# Designing a nanobody against Listeria Lmo0513

The target is the Lmo0513 protein from Listeria: MNNEQNMNQQIALFYFGYKAFTETADLIIAKHSLKRLHHRILFFTARMPGLTINELLTFLEISKQALHQPLAELKERELLTIEQGRRDKRQRCIFLTSAGKELENELGAAQRKQMSEIFTNSADTDGMHFTEVMEGYAKNRPGAAFIKDFKE

The starting nanobody, with residues numbered sequentially rather than by an antibody scheme: QVQLQESGGGLVQAGDSLRLSCAASGRTDSIYSMGWFRQAPGKEREFVAGINLNVDRTHYADFVKGRFTISRDNVKNTVYLQMNSLKPEDTAVYYCAAGQRSFIVLSDGLYDYWGQGTQVTVSS

The two are predicted to dock like this:
Amino acid sequence: MNNEQNMNQQIALFYFGYKAFTETADLIIAKHSLKRLHHRILFFTARMPGLTINELLTFLEISKQALHQPLAELKERELLTIEQGRRDKRQRCIFLTSAGKELENELGAAQRKQMSEIFTNSADTDGMHFTEVMEGYAKNRPGAAFIKDFKE
Amino acid sequence: QVQLQESGGGLVQAGDSLRLSCAASGRTDSIYSMGWFRQAPGKEREFVAGINLNVDRTHYADFVKGRFTISRDNVKNTVYLQMNSLKPEDTAVYYCAAGQRSFIVLSDGLYDYWGQGTQVTVSS
Repeated sequence: MNNEQNMNQQIALFYFGYKAFTETADLIIAKHSLKRLHHRILFFTARMPGLTINELLTFLEISKQALHQPLAELKERELLTIEQGRRDKRQRCIFLTSAGKELENELGAAQRKQMSEIFTNSADTDGMHFTEVMEGYAKNRPGAAFIKDFKE
Repeated sequence: QVQLQESGGGLVQAGDSLRLSCAASGRTDSIYSMGWFRQAPGKEREFVAGINLNVDRTHYADFVKGRFTISRDNVKNTVYLQMNSLKPEDTAVYYCAAGQRSFIVLSDGLYDYWGQGTQVTVSS
């Protein structure tokens, strides 16, 4: 087996696997006239309730300008609330509403089902090897230190 | 620099209540979350309860929901843990922790400041 050829195949699978992974949730959230970034906002807010806008930007690794409209759209649709900090009124803390939690649960359930079926049909039936490999990729991302602290 | 001082621990009987206090002093304007952890002999320190000081939102470990309540004094830098229906399994040293992040963190390694702990002992 040519190691370079094998690694080029793995590089391509990383790309195609990611596209397949996101498509599941993208199709669901498109029914709500929302997009992938809206899902990412819902996801991290559900995992870490009370994130400030700056803390959310740390997880998303996007600019404040890029976050502004998607966040406002989620607030307008009452999928999340933004509360001004009482201790520091410059801080805005983000929480999902009941409707936001329901939508995030629907999106997450579909992704977890897809992942479970793929793991079950592979030698990595519980996904432990997947976790180890992905931790290797993620270890230096700003939000990765908090993965073990996710709520729910 | 922030200093945390716990108080209110003691020896009680099963079914009793205790109220722990944690007073923060120093540069407390940089603290946006506080929480309680506990460590029983021979066990790892574990999360009990946390509060987001900006919006007074709380999170509880599954084992203490319904029995414990975290709260804070609106005008002081003090948080409380009201512990009701205490069990012998609740016997531990209880630590106050504080963080510079608003979201509540379950991992003790991600809190910036710690108290020295207060012993709670629940006899059967």

All structures and binding effects described here are computed rather than measured.

1. Does changing the binder's Arg57 to Tyr and Val105 to Pro sacrifice binding strength? No, predicted strength improves, and this design becomes the reference. In CDR2, Tyr57 gives up a salt bridge with the target's Glu83 but lies against its Pro49 as well as Phe95, a nonpolar patch that plausibly suits a ring. In CDR3, Pro105 only grazes the target's Asp149, where valine rested. Either substitution could carry the gain.

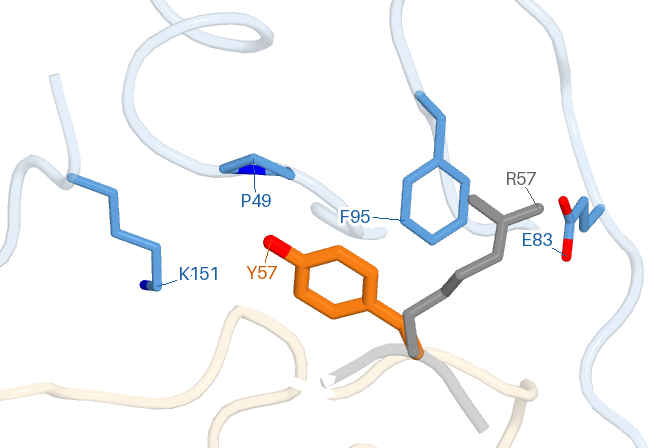
Arg57 to Tyr near the target's Pro49, Glu83 and Phe95, with the old side chain gray, the new one orange and target residues blue. Each close-up shows one of several predicted models, with close polar atoms joined by dashes; only those that persist from model to model count as bonds in the text.

2. Do Thr28 to Glu, Ile31 to Leu, Pro105 to Tyr and Ser107 to Gly reduce binding? Yes, predicted binding falls sharply, and the reference stays. In the reference, the backbones of CDR1's Thr28 and Ile31 hydrogen-bond to the target's Arg87, while Ser107 in CDR3 bonds to its Asp149. The variant cannot be placed reliably on the target, so the cause is unclear.

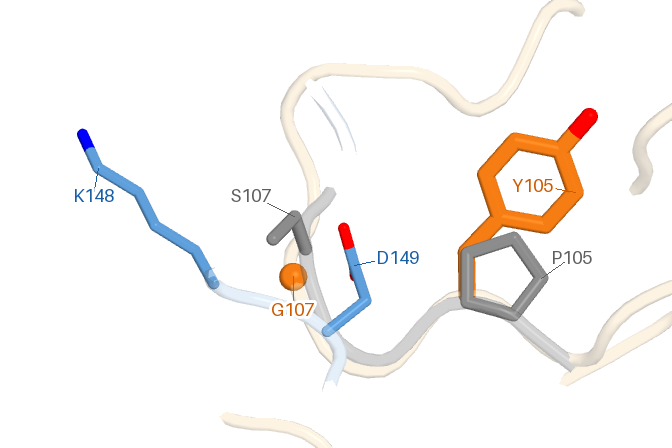
Ser107 to Gly and Pro105 to Tyr, laid onto the earlier design's pose, near the target's Lys148 and Asp149.

3. Would Leu110 to Asn make this binder worse or better? Better, by prediction, and it becomes the reference. This CDR3 leucine only leaned against the target's Phe146. Asparagine keeps that contact and adds hydrogen bonds to the target's Asp149 and Ala145 backbone. A small polar group seems to suit this helix, even though the binder's Ser107 loses a bond to Asp149.

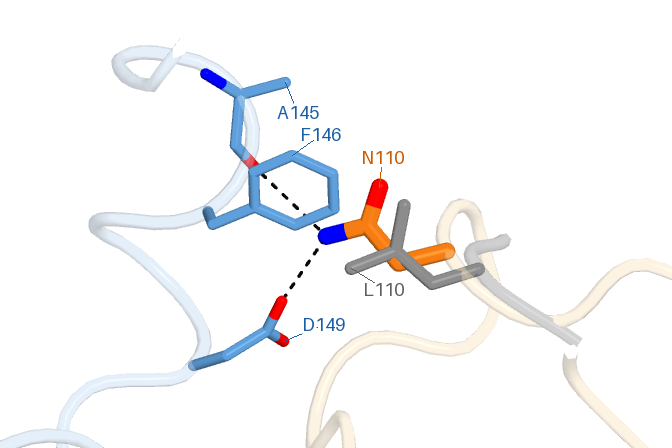
Leu110 to Asn beside the target's Ala145, Phe146 and Asp149.

4. How would Tyr32 to Arg with Asn110 to Tyr change the interaction? It is predicted to weaken greatly, so both are dropped. Tyr32 in CDR1 lay along the target's Arg87, Asp88 and Gln91, hydrogen-bonding to Asp88, whereas arginine reaches only Gln91. Tyr110 rests against the target's Ala145 and Phe146 without asparagine's hydrogen bonds. Both losses may matter.

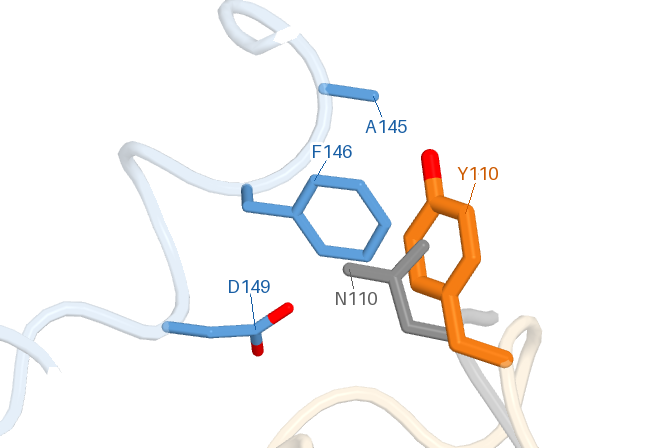
Asn110 to Tyr beside the target's Ala145, Phe146 and Asp149.

5. Would Phe103 to Gln hurt the binder's grip? No, modelled binding holds steady, and the reference keeps Phe103. This CDR3 ring sits among the target's Met48, Leu51, Glu55, Phe59 and Phe146. Glutamine loses Phe59 but hydrogen-bonds to Glu55, and the binder's Arg101 gains a salt bridge with the target's Asp149. These polar gains may offset the missing ring and some lost bonds elsewhere.

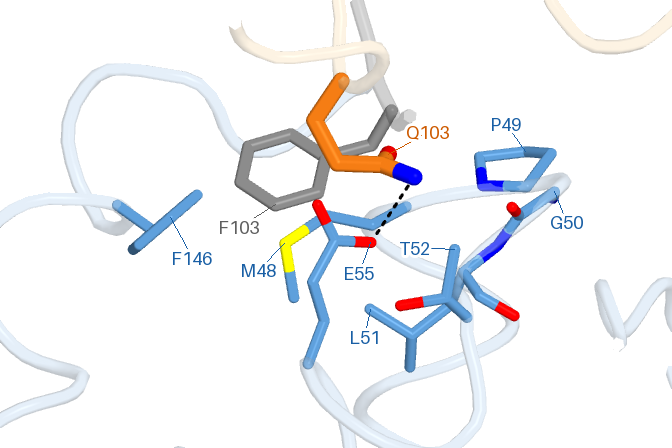
Phe103 to Gln among the target's Met48, Leu51, Glu55 and Phe146.

6. Is Asn110 to Thr something I'd regret ordering? Not really; predicted binding is about the same, and Asn110 stays. Threonine still touches the target's Phe146 and hydrogen-bonds to its Asp149, but misses the Ala145 backbone. That suggests the Ala145 bond is dispensable when a small polar side chain still reaches Asp149.

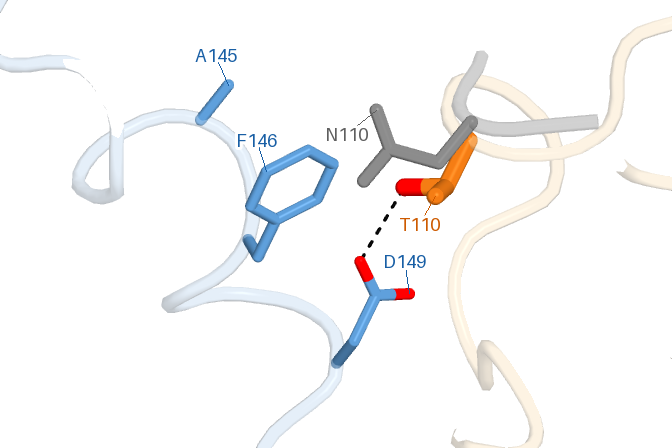
Asn110 to Thr beside the target's Ala145, Phe146 and Asp149.

7. Does Ile104 to Tyr sacrifice binding strength? Yes, a great deal in the prediction, so isoleucine remains. This CDR3 residue hydrogen-bonds through its backbone to the target's Lys151. With tyrosine, no dependable bound structure emerges. The large ring may not fit the loop's bound shape, though there are no contacts to confirm it.

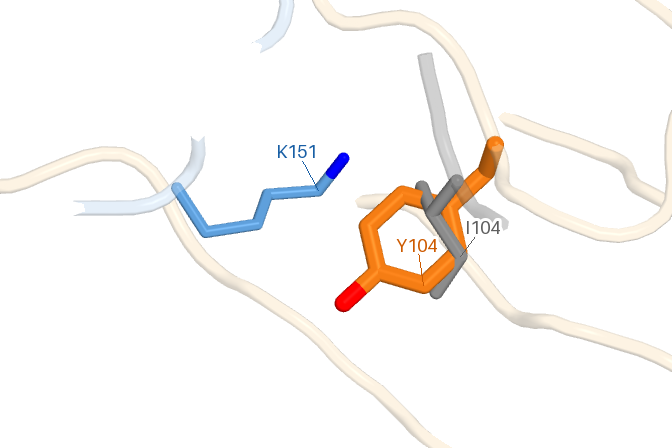
Ile104 to Tyr near the target's Lys151.

8. Does Tyr57 to His reduce binding? No, computed binding holds, and the reference is unchanged. Histidine covers the target's Pro49 and Phe95 just as tyrosine does, so a smaller flat ring appears sufficient. Nearby, a hydrogen bond to the target's Gly50 backbone passes from the binder's Ser102 to its Asn52.

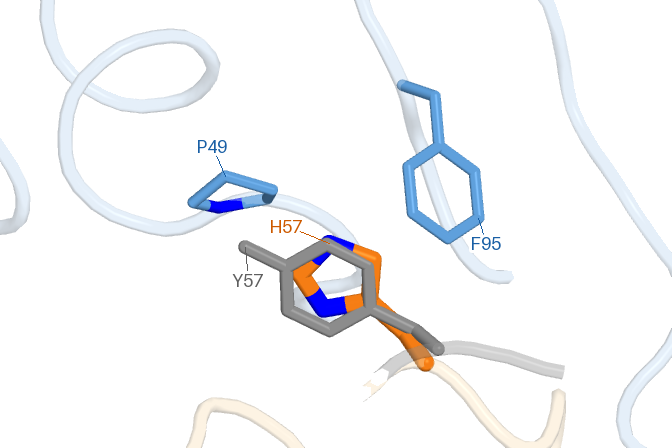
Tyr57 to His beside the target's Pro49 and Phe95.

9. Would Tyr57 to Gly with Leu106 to Asp make the binder worse or better? Far worse, by prediction, and neither is kept. Glycine has no side chain to cover the target's Pro49 and Phe95. In CDR3, Asp106 retains the backbone bond to the target's Asp149, but replaces leucine's packing against Asp149 and Lys151 with a negative charge close to Asp149. Lost packing and repulsion probably both contribute.

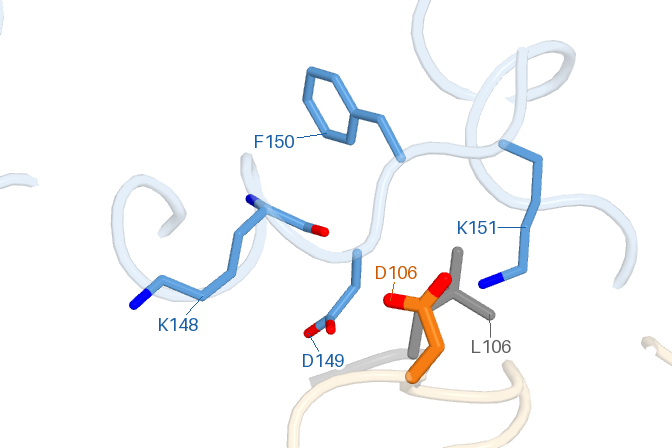
Leu106 to Asp near the target's Lys148, Asp149, Phe150 and Lys151.

10. How would Tyr57 to Leu with Ile104 to Gln change the interaction? It is expected to weaken, so the reference stands. Leu57 still meets the target's Pro49 and Phe95, and Gln104 keeps the backbone bond to its Lys151. The contacts do not explain the decline.

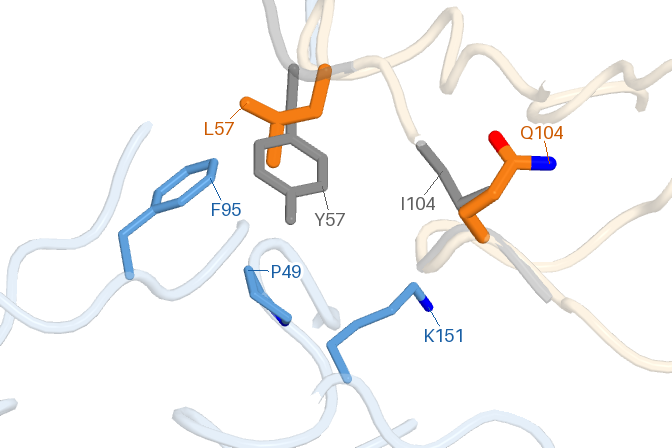
Tyr57 to Leu and Ile104 to Gln with the target's Pro49, Phe95 and Lys151.

11. Would Ser102 to Lys hurt the binder's grip? Yes, predicted binding weakens, and serine stays. Both keep a CDR3 backbone bond to the target's Glu55, but lysine loses serine's bond to the Gly50 backbone and stretches along the target's Thr52, Glu55 and Gln91. The binder's Tyr32 loses hold of the target's Asp88 and Gln91, suggesting that the long side chain crowds it out.

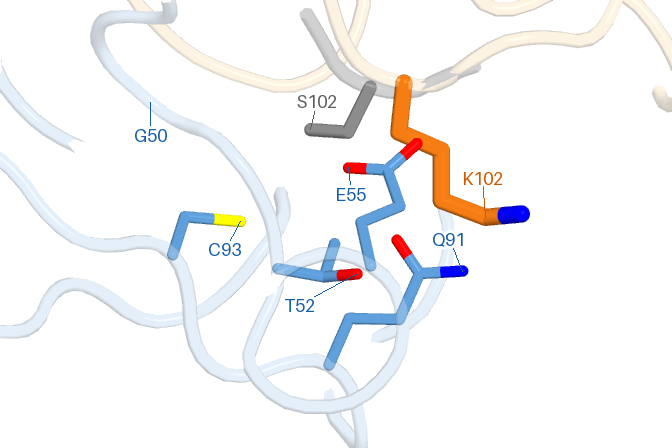
Ser102 to Lys among the target's Gly50, Thr52, Glu55 and Gln91.

12. Would I regret ordering Val55 to Ile, Tyr57 to Arg, Arg101 to Leu and Pro105 to Ile together? Probably; modelled binding gets much worse, and none is kept. In CDR2, Ile55 keeps the target's Phe95 but loses Cys93, while Arg57 trades Pro49 for the Glu83 salt bridge. Leu101 touches the target's Glu55 and Phe146, and Ile105 just brushes Asp149. The binder's Ile104 also loses its bond to Lys151. No single substitution can be blamed.

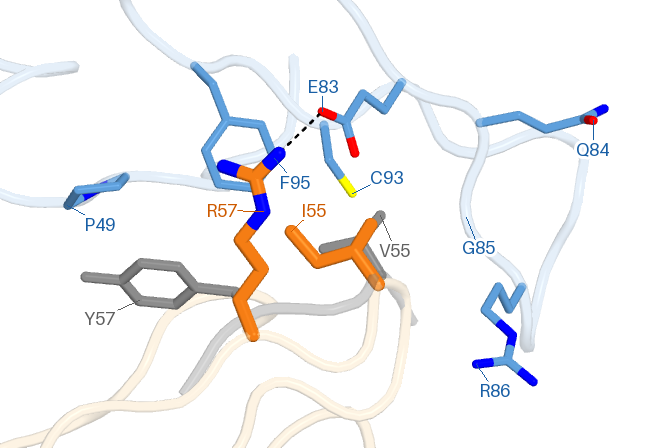
Val55 to Ile and Tyr57 to Arg near the target's Pro49, Glu83, Cys93 and Phe95.

13. Do Leu53 to Val and Asn110 to Tyr sacrifice binding strength? Yes, predicted strength drops, and the reference stays. In CDR2, the shorter valine hardly reaches the target's Arg87, which leucine lay against. Tyr110 touches the target's Phe146 but again lacks asparagine's hydrogen bonds. Tyrosine here has now appeared in two poorer designs, though never alone.

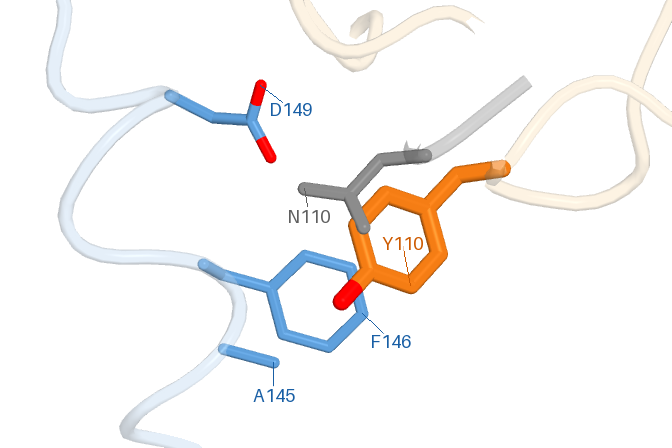
Asn110 to Tyr near the target's Ala145, Phe146 and Asp149.

14. Do Tyr32 to Arg, Leu53 to Ser, Asn54 to Ile and Phe103 to Tyr reduce binding? Yes, computed binding declines, so all are set aside. Arg32 only skims the target's Gln91, and Ser53 swaps packing against Arg87 for a backbone bond. In CDR2, Ile54 keeps its backbone pairing with the target's Arg86 but loses asparagine's bonds to Arg87, Asp88 and Gln91. Tyr103 preserves phenylalanine's contacts, so the weakened hold on the Arg87 loop is the likelier cause.

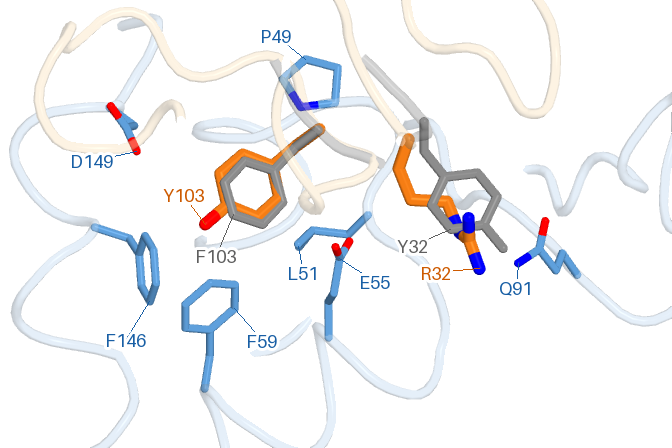
Phe103 to Tyr and Tyr32 to Arg with the target's Leu51, Glu55, Phe59, Gln91 and Phe146.

15. Would Leu53 to Phe with Leu106 to Met make the binder worse or better? Neither, by prediction, and both leucines remain. Phe53 still rests against the target's Arg87. Met106 stops packing against the target's Asp149 but keeps the backbone bond to it and the contact with Lys151. Both positions seem to accept another sizeable nonpolar side chain.

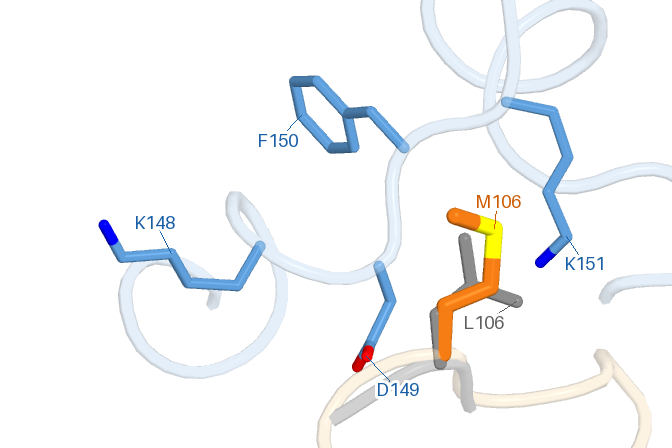
Leu106 to Met near the target's Lys148, Asp149, Phe150 and Lys151.

16. How would Arg101 to Tyr change the interaction? It is predicted to strengthen, making this the reference. Both CDR3 side chains touch the target's Phe146, but an aromatic ring may be the better partner. Other contacts shift both ways: the binder's Phe103 loses the target's Phe59 while gaining Asp149 and a backbone bond to Lys151, so the explanation is tentative.

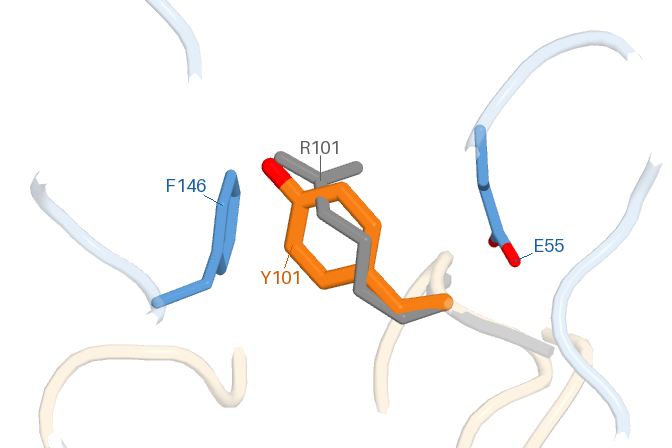
Arg101 to Tyr beside the target's Glu55 and Phe146.

17. Would Asp29 to Ser, Asn52 to Ser, Ile104 to Val and Asp112 to Ala hurt the binder's grip? No, the predicted grip improves, and all four are kept. Ser29 in CDR1 grazes the target's Arg87 as aspartate did, and Ser52 in CDR2 loses faint contacts with Gly50 and Cys93. In CDR3, Val104 keeps the backbone bond to the target's Lys151, while position 112 has no lasting contact either way. The binder's Tyr32 and Leu53 gain packing against Arg87, but bonds to Asp88 disappear. The contacts do not clearly explain the gain.

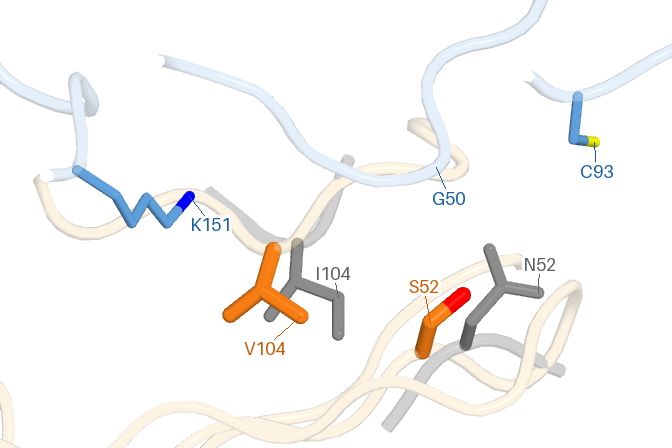
Ile104 to Val and Asn52 to Ser with the target's Gly50, Cys93 and Lys151.

This last design is the best overall, with a confidently modelled interface and far better predicted binding than the start: QVQLQESGGGLVQAGDSLRLSCAASGRTSSIYSMGWFRQAPGKEREFVAGISLNVDYTHYADFVKGRFTISRDNVKNTVYLQMNSLKPEDTAVYYCAAGQYSFVPLSDGNYAYWGQGTQVTVSS

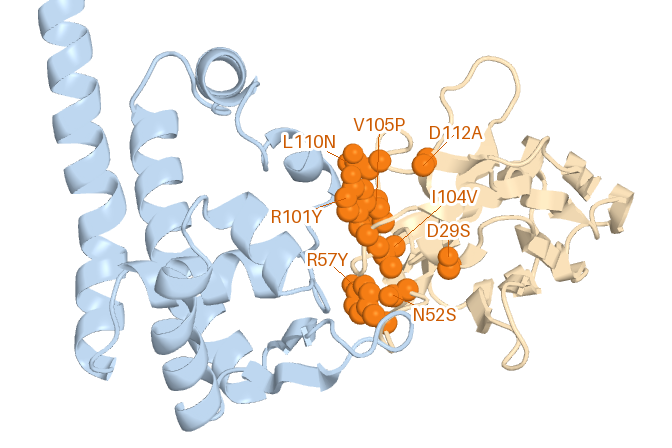
The final complex, with the target pale blue, the binder pale orange and side chains that differ from the start as orange spheres.

What does this target want? Along its Arg86 to Gln91 loop, the predictions favor the binder's Tyr32, a sizeable nonpolar residue at 53 and the hydrogen-bonding Asn54, supported by backbone bonds from Thr28 and Ile31. Over the target's Cys93, Phe95 and Pro49, they favor Val55 and a ring at 57, either tyrosine or histidine.

Around the target's Phe146, they favor tyrosine at binder position 101, phenylalanine or glutamine at 103, and asparagine or threonine at 110 to bond with the target's Asp149. CDR3 also holds the target's Glu55, Lys151 and Asp149 through its backbone, with a small serine at 102, valine or isoleucine at 104, and leucine or methionine at 106.

The clearest things to avoid are lysine at binder position 102 and tyrosine at 104, each predicted to weaken binding alone. Arginine at 32, glycine at 57, aspartate at 106 and tyrosine at 110 also look unfavorable, though they appear only alongside other substitutions.